Designing a minibinder against a Parabacteroides HEPN domain protein

A tyrosine projecting from one of the target's helices is the landmark of this site, with hydrophobic residues on one side of it and arginines and histidines on the other. The target is a HEPN domain-containing protein from Parabacteroides, possibly just one domain of it, and the binder is a helical miniprotein of 94 residues. All structures and outcomes here come from computation, and none from experiment.

Target sequence: MIDDELRFNIVNYRLFSARNSLGEVLSLSRDQYFNAAISRMYYACFHAASALLINAGIEARTHTGVRQMLGKDFVQTGILSRDMSKFYTNLYSKRQSSDYDDFFDYTSEDIDELYPQAVAFIDAIEKIIKG

Starting binder: MSKEAREEARLEIFLQILKRSEEAMENPDETPSELRERILKYFYSVLSKEYGVTEEEFNSFKKEFLKASKKNSSVQLSFEELKLLQDFMKKFIQ

Folding the sequences together gives this model.
């Protein structure tokens, strides 16, 4: 088990990474790289979700593991809303299509719809960690 | 060296290790094994050049770290791997 100081520093680093990745979404979208923007948006939310789990002492090392533990320990308990769970699961699926499926092309409208939800998701996690 | 300066030095090295793990997470061509090689190369370089860690001391740690890494098929470091890195740094950056 890592000590509390190290855990705190890892959590802060992951939240910083989340915000940095979120900022890149807007730059990529402006340059019309919408599939890349979706991928970057997912990684922003993944880093925030990872920070939340690490802050709670929950080890999840895979993308699937993070999604499952987020549902189990935060959504089913009511700490995170079911809408945020649906958003994260939806974004997880869209990242699969954007990274690995040559036949899916996302649009600026997709980014406009999802980006505010990503901001809200990361904001909620930060509030829980700092709260 | 003050307690704060030692803590800051260890944190800096640790953040560079986390950065490498993050890069691997976003690079589909890099394997978990390749990531560990990159981390160990960086870690030895810094510790040997700046803190006097010998190759013999590092190889002992490296053996233990890689043993923990065999249990982990991810580029995201386990708590066991992170603990080993932390403990080794505390030994030489006091």
């Amino acid at each position: 088990m890592i000590d509390d100081e190290l855990r705190f520093n890892i959590v802060n680093y992951r939240l910083f990474s989340a915000r940095n990745s979120l900022g890149e979404v807007l730059s990529l979208s402006r340059d019309q790289y919408f599939n890349a923007a979706i991928s970057r948006m997912y990684y922003a939310c993944f880093h925030a979700a990872s920070a939340l789990l690490i802050n709670a002492g929950i080890e999840a090392r895979t993308h699937t593991g993070v999604r499952q533990m987020l549902g189990k320990d935060f959504v089913q308990t009511g700490i995170l809303s079911r809408d945020m769970s649906k958003f994260y699961t939806n974004l997880y699926s869209k990242r699969q299509s954007s990274d690995y499926d040559d036949f899916f092309d996302y649009t600026s409208e997709d980014i406009d719809e999802l980006y505010p939800q990503a901001v809200a998701f990361i904001d909620a996690i930060e509030k829980i960690i700092k709260g | 060296m003050s307690k704060e300066a030692r803590e800051e030095a260890r944190l800096e090295i640790f953040l560079q290790i986390l950065k490498r793990s993050e890069e691997a997470m976003e690079n589909p061509d890099e394997t978990p094994s390749e990531l560990r090689e990159r981390i160990l190369k960086y870690f030895y370089s810094v510790l040997s050049k700046e803190y006097g860690v010998t190759e013999e001391e590092f190889n002992s740690f490296k053996k233990e770290f890689l043993k923990a890494s065999k249990k982990n098929s991810s580029v995201q470091l386990s708590f066991e791997e992170l603990k080993l890195l932390q403990d080794f740094m505390k030994k030489f950056i006091q």

That tyrosine is Tyr13. The binder's first helix lies across it, reaching from target Leu6 and Ile10 to Arg40, Tyr43 and Phe46. A binder loop meets target Arg61, and the fourth helix covers the region around target Ile2. Each variant mutates the baseline, meaning the best binder so far, and is compared with it.

Variant 1. Met25Thr and Gln76Lys change the first helix and the loop together. Binder Met25 packs on target Phe46, while Gln76 rests against target Arg61 and hydrogen-bonds to the Ala60 backbone. The pair ranks far worse and is dropped. The model cannot place this binder reliably, so there are no new contacts to read. Threonine may be too short for Phe46, or lysine may be repelled by Arg61, but the effects cannot be separated.

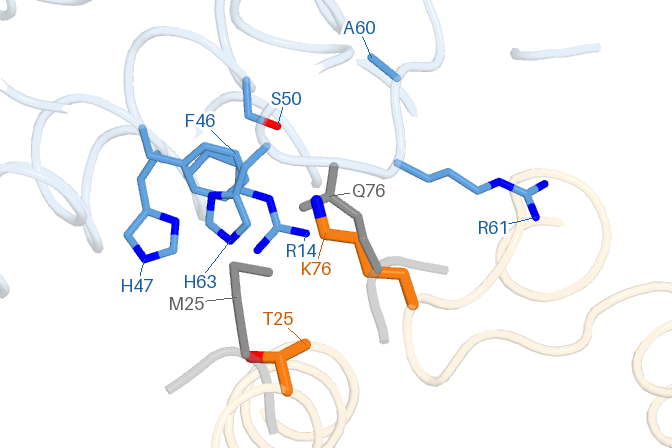
Gln76Lys and Met25Thr near target Phe46, Ala60 and Arg61, with old side chains in gray, new ones in orange and target residues in blue. These views use one predicted model apiece and draw its polar contacts as dashes; some don't hold up in repeat predictions, and the text doesn't count them.

Variant 2. Lys19Met removes a charge from a first-helix residue that only grazes target Tyr13. It is predicted to be harmful, and lysine stays. Methionine makes the same marginal contact, so the contacts do not explain the loss.

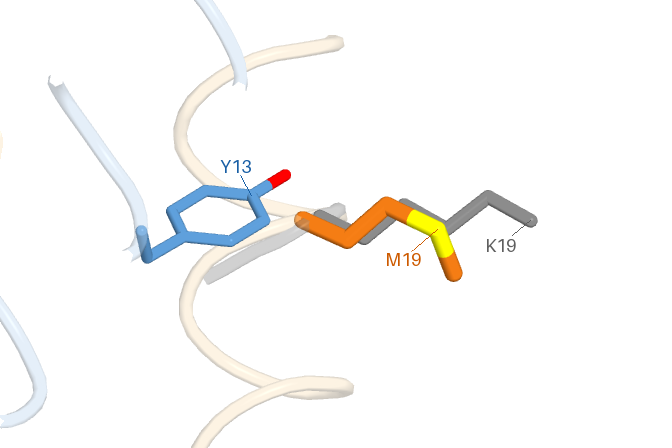
Lys19Met beside target Tyr13.

Variant 3. Glu7Gln neutralizes an acid, early in the first helix, that sits close to the like charge of target Glu5. The mutation is predicted to be harmless but no improvement, so the baseline stands. Gln7 has no lasting contact with the target. The repulsion it removes is probably weak, as is common between solvent-exposed charges.

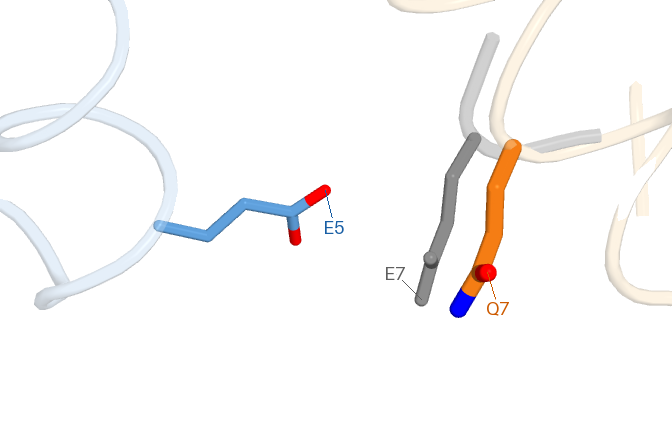
Glu7Gln near target Glu5.

Variant 4. Met25Asp gives up the methionine on target Phe46, and Gln86Ser shortens a fourth-helix residue that hydrogen-bonds to target Asp3 and packs on Leu6. Together they are predicted to stabilize the complex, and both enter the baseline. Asp25 lies against target Tyr43 and hydrogen-bonds to His47, whereas Ser86 just brushes Leu6.

Binder Glu22 trades its hydrogen bonds with target Tyr13 and His47 for a salt bridge to Arg14, and binder Glu26 leaves Tyr43. Binder Gln76 gains packing on target Phe46 and a hydrogen bond to Ser50. An acid plausibly suits this patch of arginines and histidines, though neither mutation can take the credit alone.

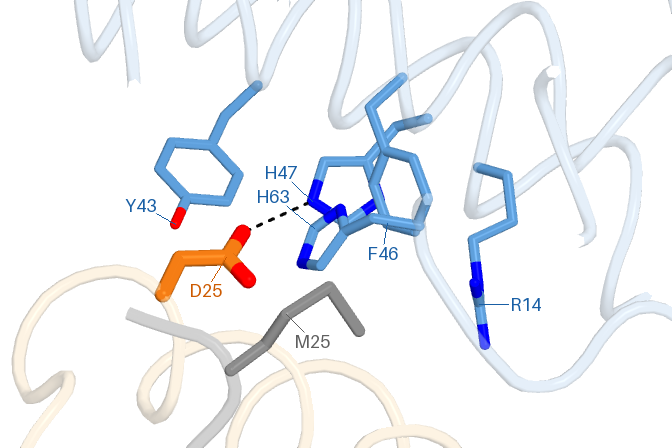
Met25Asp among target Arg14, Tyr43, Phe46, His47 and His63.

Variant 5. Glu22Arg and Glu26Gln replace neighboring acids on the first helix. Glu22 forms a salt bridge with target Arg14, hydrogen-bonds to Ser17 and packs on Tyr13 and His47, while Glu26 pairs with target Arg40. A large drop in affinity is expected, and the acids are retained. No trustworthy binding arrangement emerges. The likely cause is electrostatic, since the pair removes the partners of both arginines and brings in a positive charge.

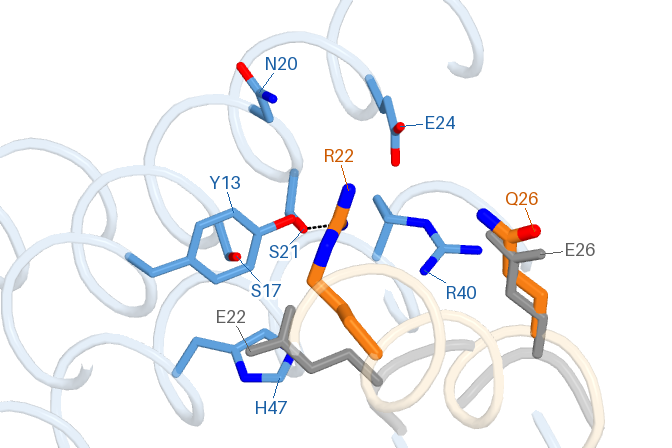
Glu22Arg and Glu26Gln with target Tyr13, Ser17, Arg40 and His47.

Variant 6. Ser74Asp and Gln76Asp put acids in the binder loop. Ser74 touches target Arg61 and hydrogen-bonds to its backbone, and Gln76 packs on target Phe46 and Arg61 while bonding to Ser50. This variant ranks far worse and is discarded. Its placement on the target is uncertain. A nearby arginine does not guarantee that acids will fit: aspartate is short and costly to strip of water, which may matter beside Phe46.

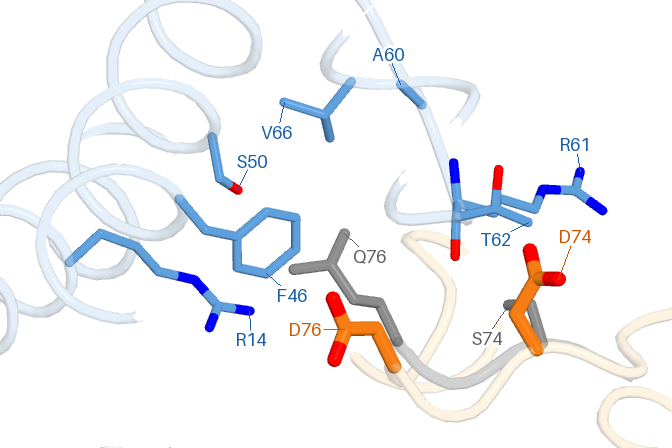
Gln76Asp and Ser74Asp near target Phe46, Ser50 and Arg61.

Variant 7. Gln76Ser changes only the loop glutamine that contacts target Phe46, Ser50 and Arg61. It is predicted to destabilize the complex severely, so the baseline is unchanged. Again the model finds no dependable pose. Serine is neutral and polar like glutamine, which suggests that the missing ingredient is length.

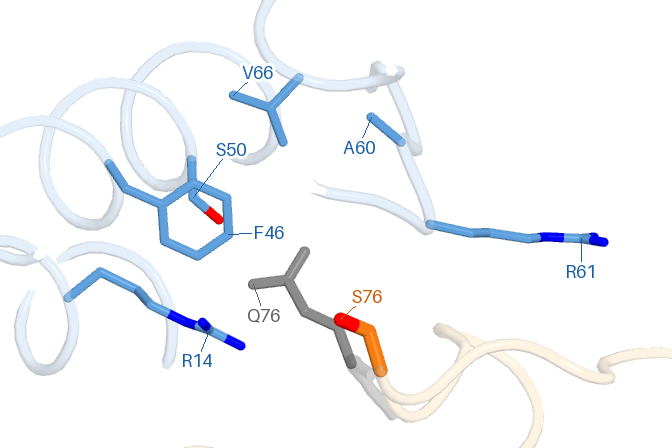
Gln76Ser with target Phe46, Ser50 and Arg61.

Variant 8. Gln76Met makes that same residue nonpolar, and Lys83Gln replaces a fourth-helix lysine that lightly touches target Met1 and Leu6. The combination ranks better and becomes the baseline. Met76 gives up the Ser50 hydrogen bond but packs on target Phe46, Arg61 and Thr62. Gln83 hydrogen-bonds to both the side chain and backbone of target Asp3 and leans on Leu6.

Nearby, binder Ser86 settles on target Leu6, Lys90 pairs with target Glu5, and Asp87 comes close to the like charge of target Asp3. Binder Asn72 loses contact with Arg61. A long, uncharged residue at 76 fits the results so far, but Gln83's hydrogen bonds could also account for the gain.

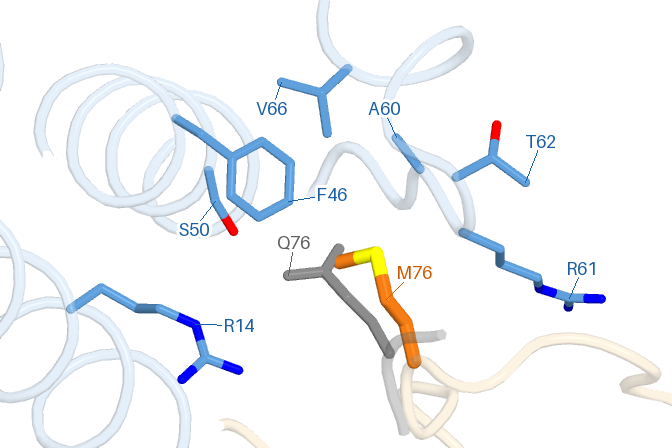
Gln76Met among target Phe46, Arg61, Thr62 and Val66.

Variant 9. Lys19Leu and Gln83Phe introduce hydrophobic side chains where lysine skims target Tyr13 and glutamine bonds to target Asp3 and packs on Leu6. The prediction is that they are very harmful, and neither is kept. The modelled complex is too uncertain to inspect. Phenylalanine cannot supply glutamine's hydrogen bonds, but replacing Lys19 is unfavorable by itself in variant 2, so either may be responsible.

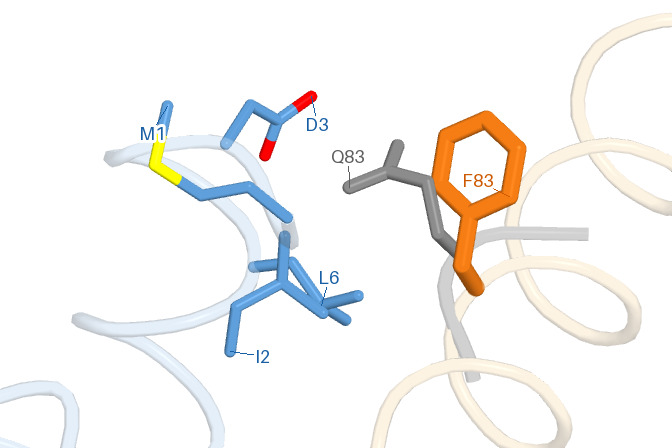
Gln83Phe near target Met1, Ile2, Asp3 and Leu6.

Variant 10. Asp25Arg reverses the charge of a residue now resting on target Tyr43, and Gln83Val replaces the partner of target Asp3 and Leu6. The result ranks far worse and is set aside. Arg25 still packs on Tyr43 but sits close to the positive target Arg40. Val83 touches target Ile2 without bonding to Asp3. Binder Lys90 loses its salt bridge to Glu5, although the Asp87 repulsion also disappears. Both the new charge clash and the lost hydrogen bonds are plausible causes.

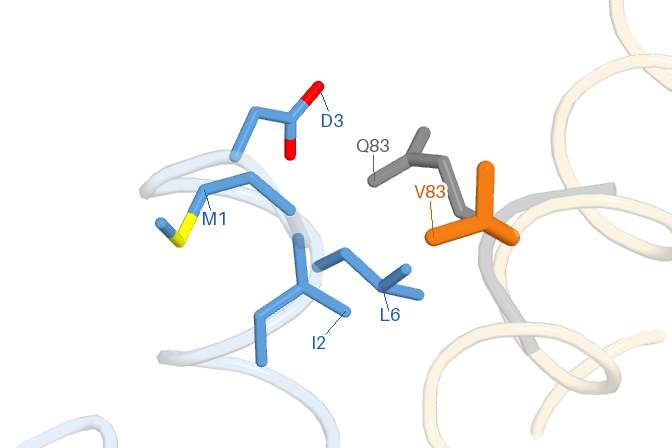
Gln83Val near target Met1, Ile2, Asp3 and Leu6.

Variant 11. Leu15Ala trims a first-helix leucine that packs on target Tyr13. This is expected to enhance affinity greatly, and it is carried forward. Alanine still touches Tyr13. Farther along the helix, binder Asp25 moves from target Tyr43 to pack on and hydrogen-bond with His63, and Glu26 regains Tyr43. One reading is that leucine crowds the tyrosine, and that a methyl group lets the whole helix sit more comfortably.

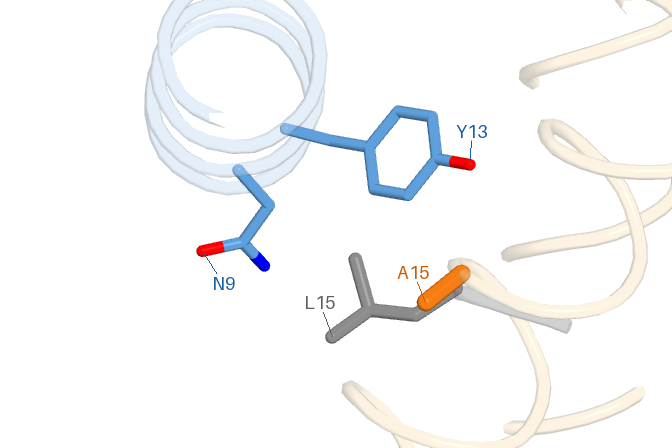
Leu15Ala beside target Asn9 and Tyr13.

Variant 12. Phe79Leu replaces a fourth-helix ring that packs on target Ile2, Ile54, Gly57, Ile58 and Glu59, with a backbone hydrogen bond to Glu59. Predicted affinity falls, so phenylalanine stays. Leucine keeps Ile2 and Glu59, including the hydrogen bond, but loses Ile54, Gly57 and Ile58. It seems too small to fill this largely hydrophobic pocket.

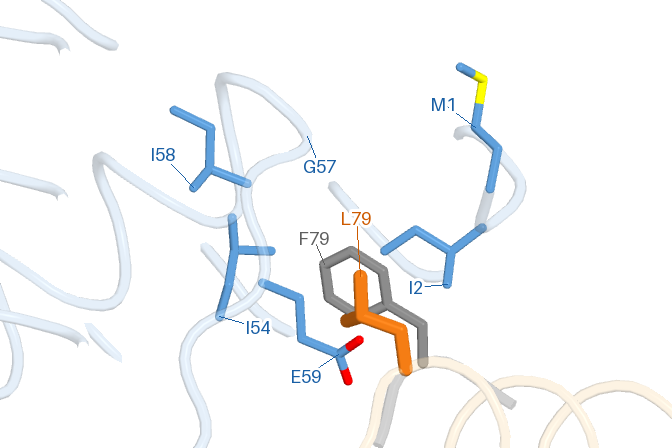
Phe79Leu with target Ile2, Ile54, Gly57, Ile58 and Glu59.

Variant 13. Leu18Ala shortens a first-helix leucine that lies on target Ile10 and Tyr13. The mutation ranks worse and is not adopted. Ala18 touches Tyr13 but no longer reaches Ile10. Unlike the same swap at 15, one helical turn away, this one costs a hydrophobic contact, which probably explains the difference.

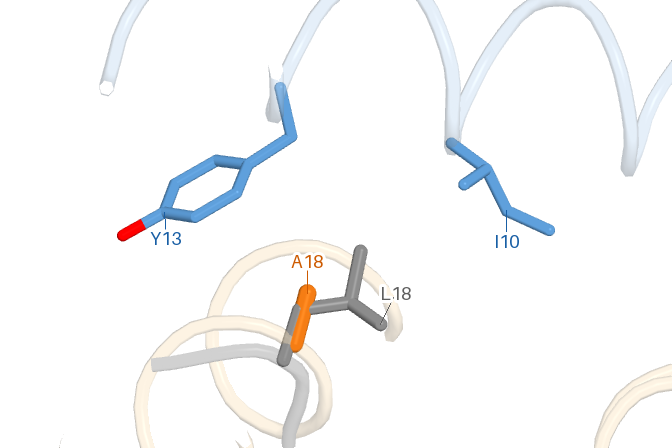
Leu18Ala beside target Ile10 and Tyr13.

Variant 14. Phe79Val shrinks the residue in the pocket by target Ile2 and Ile54, while Ser86Trp enlarges one that packs on target Leu6. They are predicted to destabilize the complex, and the baseline holds. Val79 loses the same contacts as leucine does, and Trp86 covers target Glu5 as well as Leu6. Binder Glu22 loses its bridge to Arg14, and Asp25 slips from His63 back to Tyr43. An underfilled pocket could explain the result, leaving the tryptophan's own effect unknown.

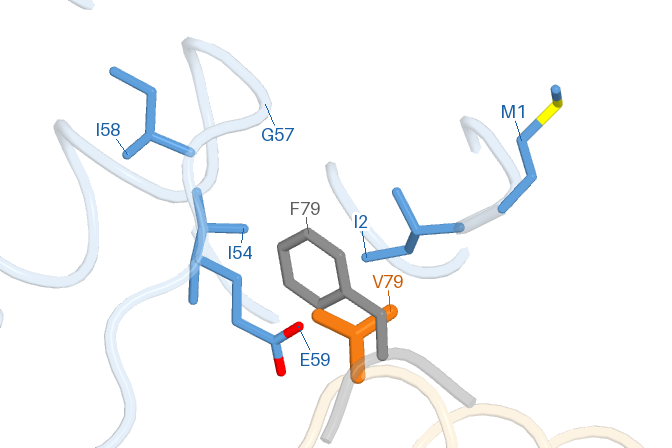
Phe79Val with target Ile2, Ile54, Gly57, Ile58 and Glu59.

Variant 15. Asp25Glu adds a methylene to the acid that packs on and hydrogen-bonds to target His63. It is predicted to be helpful and joins the baseline. Glu25 forms a salt bridge with target Arg14, packs on Phe46 and has a backbone hydrogen bond with His63. Binder Lys71 gains a backbone hydrogen bond with target Arg61 and Met76 reaches Val66, while Lys90 loses a salt bridge to target Asp3. Glutamate appears to combine the original methionine's reach toward Phe46 with aspartate's charge.

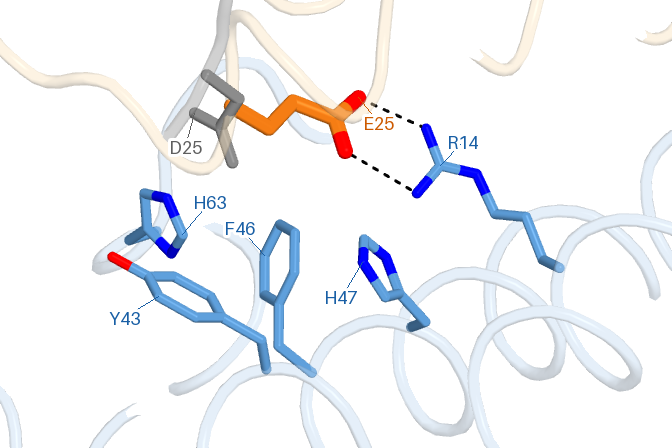
Asp25Glu among target Arg14, Tyr43, Phe46, His47 and His63.

Variant 16. Lys19Ile replaces the lysine at the edge of target Tyr13, and Glu26Phe replaces an acid that pairs with target Arg40, packs on Tyr43 and hydrogen-bonds to His47. The variant ranks far worse and is rejected. Ile19 packs on target Tyr13 and Arg14 and Phe26 on His63, but the binder shifts. Its Glu8 and Leu11 gain contacts around target Glu5, Leu6 and Asn9, while Phe14 leaves Ile10, and Leu18 and Glu22 leave Tyr13. Losing the Arg40 salt bridge or adding hydrophobic bulk may pull the helix out of register.

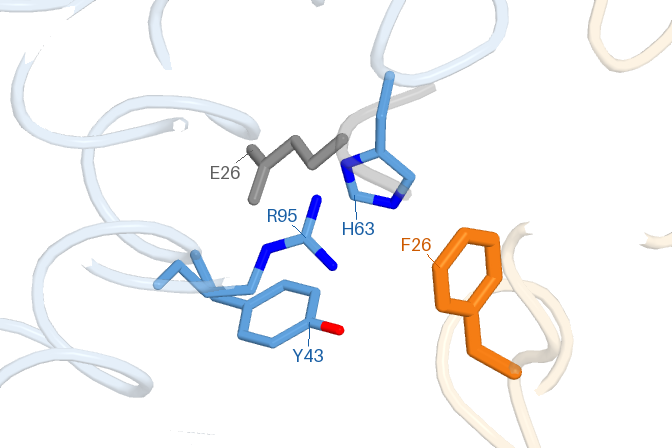
Glu26Phe with target Tyr43, His63 and Arg95, with the old binder laid onto the new pose.

The best design overall is variant 15, which ranks far better than the start and has a confidently predicted interface. Its net mutations are Leu15Ala, Met25Glu, Gln76Met, Lys83Gln and Gln86Ser.

Final binder: MSKEAREEARLEIFAQILKRSEEAEENPDETPSELRERILKYFYSVLSKEYGVTEEEFNSFKKEFLKASKKNSSVMLSFEELQLLSDFMKKFIQ

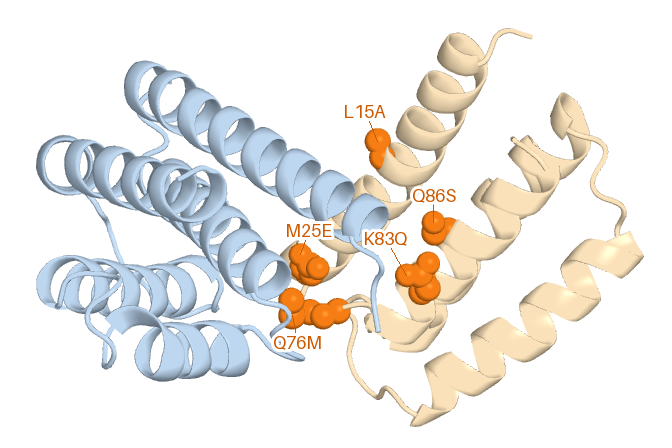
The whole final complex, with the target in pale blue, the binder in pale orange and side chains that differ from the start as orange spheres.

Against this target, the predictions favor hydrophobic residues sized to their sites: alanine at binder position 15 against Tyr13, leucine at 18 to reach Ile10, and phenylalanine at 79 for the pocket by Ile2, Ile54 and Ile58. Facing target Arg14 and Arg40, they favor glutamates at 22, 25 and 26, although 22 and 26 are only changed in combinations. Position 76 appears to need a long, uncharged side chain beside target Phe46 and Arg61, and 83 a hydrogen-bonding partner for target Asp3. Methionine and glutamine fill those roles, with the credit shared.

The predictions argue against shrinking binder positions 18, 76 or 79, and against replacing Lys19 with a hydrophobic residue, despite its slight contact. On the weaker evidence of paired mutations, they also disfavor positive charge at 22 or 25, loss of the acid at 26, charged residues at 76 and nonpolar ones at 83.